Shaping a nanobody against a DUF5071 domain

The surface this nanobody covers is mostly helical, with adjoining loops, and mixes aromatic and aliphatic side chains with acidic and basic ones. It belongs to a DUF5071 domain-containing protein from Planctomycetota. All structures and binding effects described here are computed predictions, not measurements.

Target sequence: MAIDVREHLPRDKFDIANAEALIALGHPAVSPVLPDLLEWLQDCNWPVSKPIGDFLTTLPNEMAPLIWTVLRGNDHVWKYWCIFRLISTMPADTAEQFRSELARLAEDPTETERQEELHEVAKDALNVLWPSDGG

Starting nanobody: QVQLAESGGGLVQPGGSLRLSCSASGGFDSIGIMGWYRQAPGKQRELVASINMKGSRRTNYADSVKGRFTISRDNVEKRVYLEMNNLKPEDTAVYYCNAELVGGEYWGQGTQVTVSS

Predicted complex (target, then binder):
């Protein structure tokens, strides 16, 4: 029978217990709430974001389209952490779709992207994902 | 490779203060998050305090230490500090420095803090 995974969404940034309950259910049971889980990476300093982030790194193909929704938006802090925690950990074949945008951020950021250091995290991600090209 | 070294642990009486220091070599400018974790015997390692080194530049604290502990950074000296005031026996643990980078996570070897009369 389907379990209502929405009952275990973290109630606040300290709600490790509910985060761990969702992680224990795992994929594919948590598929309907992956967008909600991604919202907890808006600041990776939040205690709940670490176990959630570690879990989301195990689902690169499922997370890629959700990460694109963040990248097309205006929350540069959220973009920073998506690149830092998720894109940079992807297998290179899944990460390839992000390569052009990472290169743009690294080489031609807007002023607000620069202020949030997106050029720096993009350079770091490029170097980790494609190290021979980072030379 | 980032290498982390903690210092400042020791034995202190209840109500006392300590200042932990963590130095990072080989990659300080690439660190996105640094933090202090602690592990008491028989317990899991738990977050004590963390600080964003980049991005939002925010701090965060475990409820048990709020108002007593302060995390701070010194980018010139390439260090992160944990000021611990009004120490209690329940703060006794090994304290570990942690650094998260794109593509990596690093831990120090730990420093013992013992709060006992």
């Amino acid at each position: 029978m389907a379990i209502d995974v929405r009952e275990h969404l973290p109630r606040d940034k300290f709600d490790i217990a509910n985060a761990e309950a969702l992680i224990a259910l795992g994929h594919p049971a948590v598929s309907p709430v992956l967008p909600d889980l991604l919202e907890w990476l808006q600041d990776c300093n939040w205690p709940v974001s670490k176990p959630i982030g570690d879990f989301l790194t195990t689902l690169p193909n499922e997370m890629a389209p959700l990460i694109w929704t963040v990248l097309r938006g205006n929350d540069h802090v959220w973009k920073y952490w998506c690149i830092f925690r998720l894109i940079s950990t992807m297998p290179a074949d899944t990460a390839e779709q992000f390569r052009s945008e990472l290169a743009r951020l690294a080489e031609d950021p807007t002023e607000t992207e620069r202020q949030e250091e997106l050029h720096e995290v993009a350079k770091d991600a490029l170097n980790v994902l494609w190290p021979s090209d980072g030379g | 490779q980032v290498q982390l070294a903690e210092s400042g642990g020791g034995l202190v009486q209840p109500g006392g203060s300590l200042r932990l220091s963590c130095s990072a070599s080989g990659g300080f400018d690439s660190i996105g998050i640094m933090g202090w974790y602690r592990q008491a015997p028989g317990k899991q390692r738990e977050l004590v305090a963390s600080i964003n080194m980049k991005g939002s530049r925010r701090t965060n604290y475990a409820d048990s230490v709020k108002g007593r502990f302060t995390i701070s950074r010194d980018n010139v000296e390439k260090r992160v500090y944990l000021e611990m005031n009004n120490l209690k026996p329940e703060d006794t643990a090994v304290y570990y420095c942690n650094a998260e980078l794109v593509g990596g996570e690093y831990w120090g070897q730990g420093t013992q803090v013992t709060v006992s009369s």

Numbering runs sequentially along each chain, without an antibody scheme. At the start, the binder's CDR2 loop meets target Asp43, Asn45 and Glu117, its CDR1 touches target Trp81, and its CDR3 covers target Phe84 and Val128. Each variant makes swaps in the current lead, the best binder so far, and is compared with it.

Glu100Tyr, Val102Leu and Glu105Asp together give a much poorer predicted binder. In the lead, both glutamates pair with target Lys50, and the valine rests on target Phe84, Asp124 and Val128. Removing one charge, shortening the other acid and reshaping the valine may spoil that fit, but the variant cannot be placed reliably on the target.

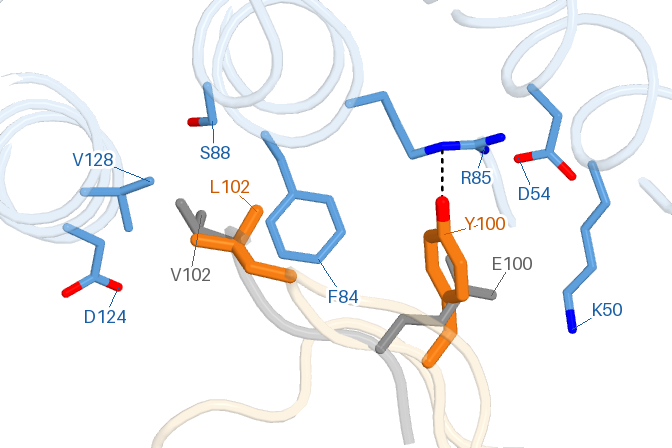
Val102Leu and Glu100Tyr, with old side chains gray and new ones orange, near target Lys50, Phe84, Arg85 and Val128 in blue. Dashes in these pictures mark polar contacts in a single prediction; some don't hold up in repeat predictions, and the text doesn't count them.

With Ser50Thr, Gly55Asn and Gly103Gln, the ranking is essentially unchanged, and the lead stays. The threonine preserves hydrogen bonding to target Asn45. Binder position 55 trades a backbone hydrogen bond to target Glu117 for contact with target Val77 and Glu116, possibly an even exchange, while the glutamine only grazes the surface.

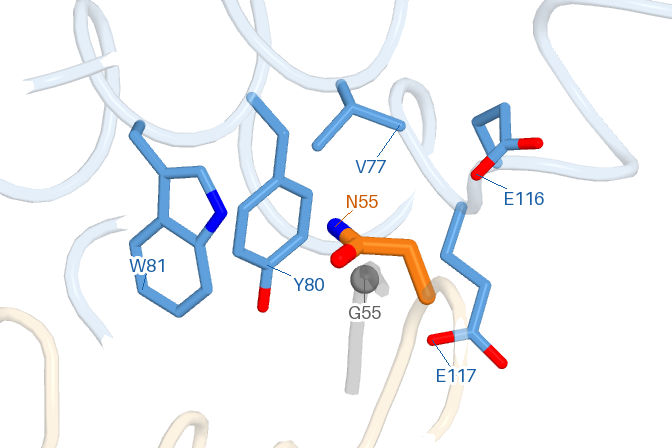
Gly55Asn near target Val77, Glu116 and Glu117.

The variant carrying Ser30Gly and Gly32Arg ranks lower. The arginine reaches target Tyr80 and Phe84 and forms a salt bridge with target Asp124, but binder Asn52 loses its hydrogen bond to target Asp43. Relocating a glycine may also alter CDR1 flexibility at a cost the new contacts do not repay.

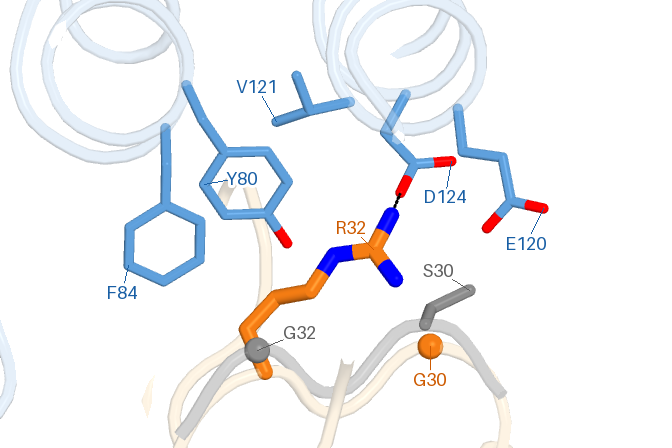
Gly32Arg and Ser30Gly near target Tyr80, Phe84 and Asp124.

Ser30Ile, Gly55Arg and Gly103Ile are expected to make a much weaker binder. The new side chains lie against target Asp124, Glu117 and Val128, respectively. However, binder Glu100 loses its salt bridge to target Arg85, and binder Asn60 leaves target Pro47, suggesting that the added bulk shifts the nanobody.

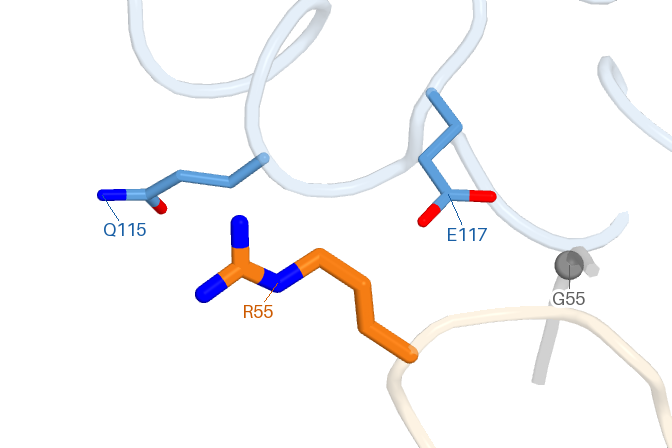
Gly55Arg near target Gln115 and Glu117, with the old binder overlaid on the new pose.

Arg58Asn with Leu101Phe ranks about level with the lead and is not kept. The asparagine replaces a salt bridge to target Asp43 with a hydrogen bond and retains the backbone bond to target Asn45, so a neutral polar group may suffice here. Either residue at binder position 101 merely brushes target Phe84.

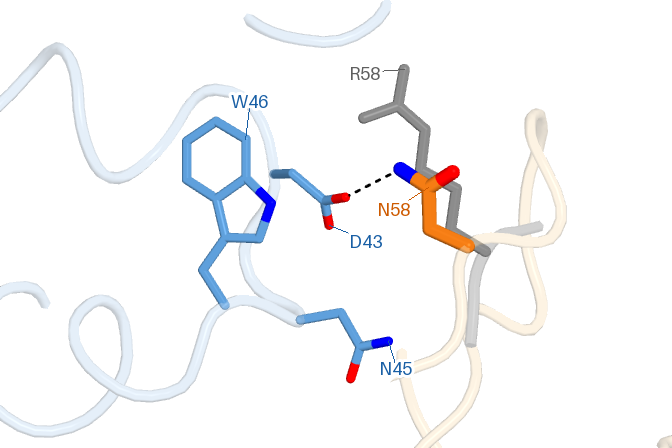
Arg58Asn beside target Asp43, Asn45 and Trp46.

Ile33Leu and Val102Ile yield a better predicted binder, which becomes the current lead. The leucine keeps contact with target Cys44 and Trp81 and adds Asn45. The isoleucine, one carbon larger than valine, extends the existing packing to target Ser88 and Ala125. A snugger fit plausibly outweighs the binder's lost bonds to target Asp43, though neither swap can be credited alone.

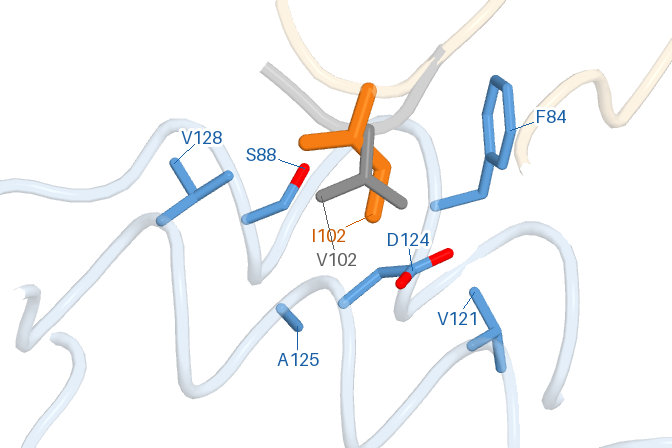
Val102Ile among target Phe84, Ser88, Ala125 and Val128.

Ser30Ala and Lys54Pro leave predicted binding about the same, and the lead is retained. Proline touches target Tyr80 and Glu117 as lysine does, but cannot form its salt bridge to target Glu120. That bridge may be dispensable, or offset by new contacts such as binder Ser56 bonding to target Glu116. The alanine hardly engages the target.

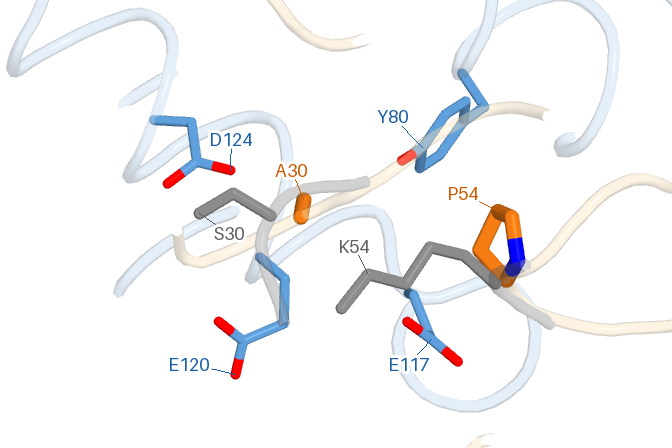
Lys54Pro and Ser30Ala near target Tyr80, Glu117, Glu120 and Asp124.

Combining Ser30Tyr, Thr59Lys and Leu101Phe produces a poorer predicted binder. All three positions only skim the target, before and after. Binder Ile102 slips off target Ala125 while binder Glu100 gains a salt bridge to target Lys50, so the contacts offer no clear explanation.

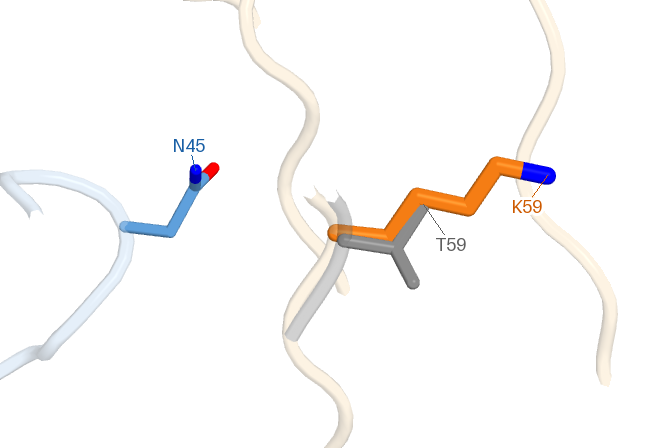
Thr59Lys beside target Asn45.

The Ser30Thr and Ser56Ala variant ranks higher and takes over as the current lead. Both positions stay at the fringe of the interface, so the benefit may be indirect. Binder Arg58 gains a salt bridge to target Glu116, although binder Asn52 gives up a hydrogen bond to target Asn45.

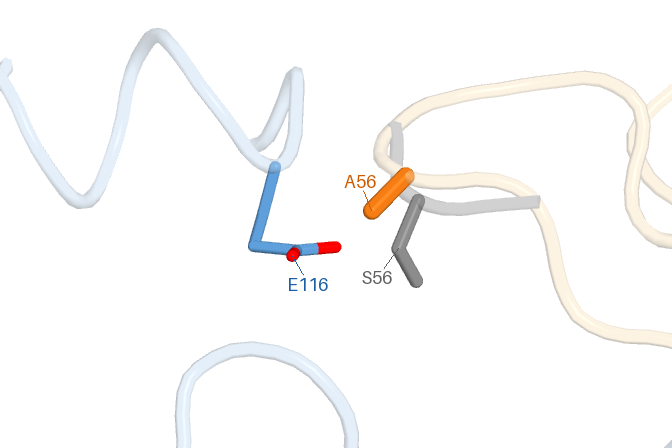
Ser56Ala beside target Glu116.

With Asn52Leu and Glu100Ile, the nanobody is expected to be a far weaker binder. The leucine presses against target Asn45 and Trp81, while binder Leu33 loses target Cys44 and Trp81, which suggests crowding. The isoleucine touches target Lys50 and Phe84 but cannot replace the salt bridge to target Arg85.

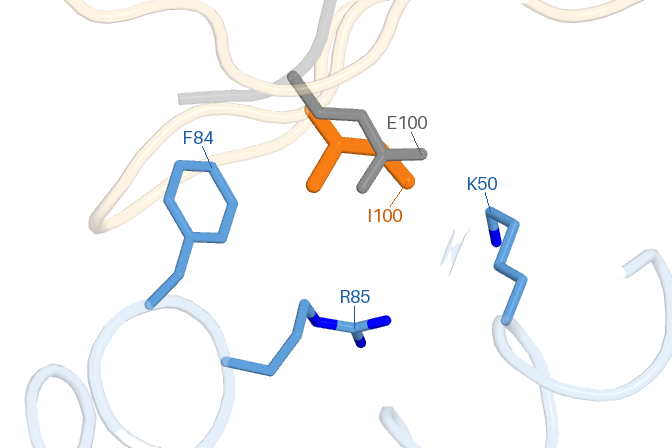
Glu100Ile near target Lys50, Phe84 and Arg85.

Arg58Ile plus Ile102Thr ranks far lower. No dependable bound structure emerges, so only the old contacts guide interpretation. The first swap removes the charge that pairs with target Glu116, and the second puts a smaller, polar residue where isoleucine meets target Phe84 and Val128. Either could be costly.

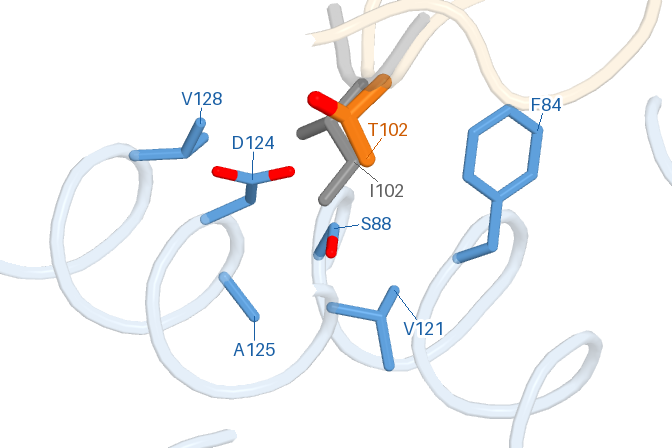
Ile102Thr with target Phe84, Ser88, Ala125 and Val128.

Thr30Lys, Glu100Leu and Gly103Leu make a better predicted binder, and all three enter the current lead. The lysine forms a salt bridge with target Asp124, which threonine scarcely reaches. Binder Leu100 gives up the bridge to target Arg85 but stays on Phe84, and binder Leu103 covers target Val128, where glycine makes no lasting contact. Binder Tyr37 and Asn98 also gain hydrogen bonds to target Lys50. Charge pairing and nonpolar coverage may both contribute.

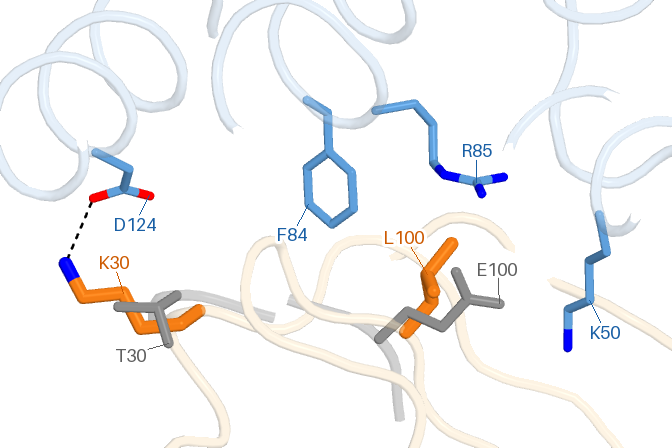
Glu100Leu and Thr30Lys near target Lys50, Phe84, Arg85 and Asp124.

Lys54Tyr with Asn98Gln is expected to be a weaker binder. The tyrosine adds packing and a hydrogen bond to target Trp81, but neither the longer glutamine nor binder Tyr37 holds target Lys50. Binder Lys30 also loses its salt bridge to target Asp124. These polar losses apparently outweigh the aromatic gain.

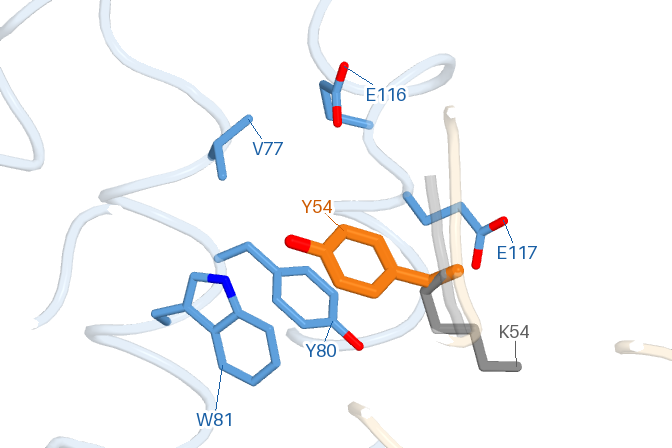
Lys54Tyr near target Tyr80, Trp81 and Glu117.

Arg58Val and Leu100Phe result in a much poorer predicted binder. Valine keeps the backbone bond to target Asn45 but lacks arginine's reach to target Val77 and Glu116. The phenylalanine sits against target Lys50 and Arg85 instead of Phe84, and binder Tyr37 and Asn98 lose their bonds to that lysine, perhaps displaced by the ring.

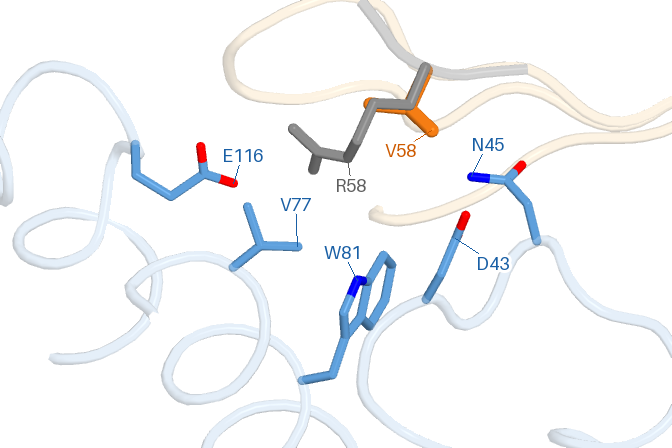
Arg58Val near target Asn45, Val77 and Glu116.

Ser50Asn and Leu101Phe rank on a par with the lead and are not adopted. The asparagine bonds to the backbone of target Asn45, and binder Asn52 and Arg58 regain target Asp43. Meanwhile binder Leu33 loses target Cys44 and Trp81, so gains and losses may cancel. The phenylalanine remains peripheral.

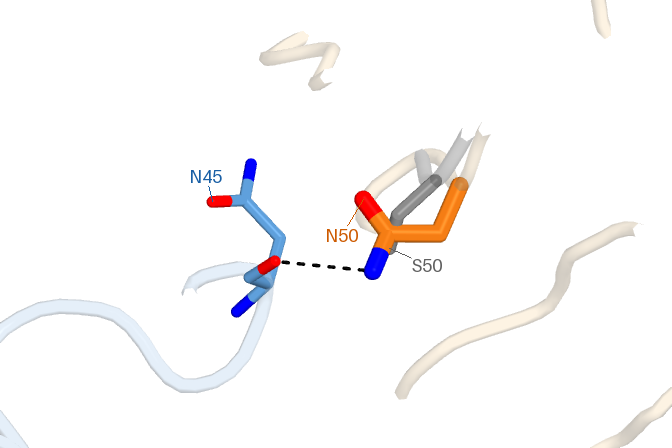
Ser50Asn beside target Asn45.

The best design overall carries Ser30Lys, Ile33Leu, Ser56Ala, Glu100Leu, Val102Ile and Gly103Leu. It is a far better predicted binder than the start, with a confidently modelled interface.

Final nanobody: QVQLAESGGGLVQPGGSLRLSCSASGGFDKIGLMGWYRQAPGKQRELVASINMKGARRTNYADSVKGRFTISRDNVEKRVYLEMNNLKPEDTAVYYCNALLILGEYWGQGTQVTVSS

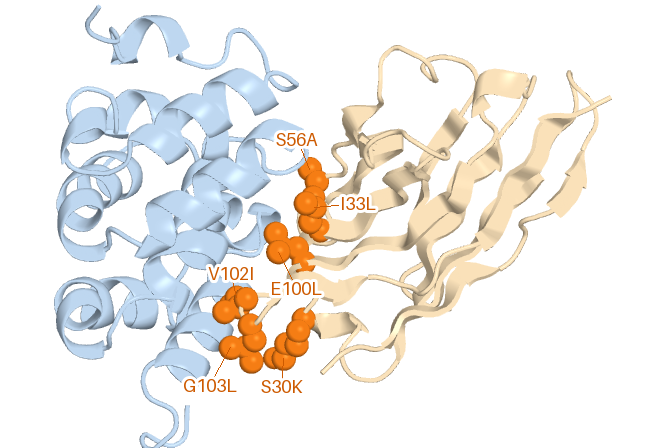
The final complex, with the target pale blue, the binder pale orange and side chains that differ from the start as orange spheres.

The predictions favor aliphatic side chains over this target's nonpolar patches: binder Leu100, Ile102 and Leu103 across target Phe84 and Val128, and binder Leu33 against target Cys44 and Trp81. Around these they favor polar partners, with binder Lys30 at target Asp124, binder Arg58 at target Glu116, and binder Tyr37, Asn98 and Glu105 at target Lys50. Target Asn45 is served by the CDR2 backbone and a small hydrogen-bonding side chain at binder position 50.

Because the swaps come in groups, what to avoid is less certain. The predictions disfavor variants with isoleucine or valine at binder position 58, an aromatic ring or isoleucine at 100, leucine or threonine at 102, leucine at 52, or arginine in place of Gly32 or Gly55. Shape appears to matter alongside hydrophobicity, and each new contact has to be weighed against those lost elsewhere.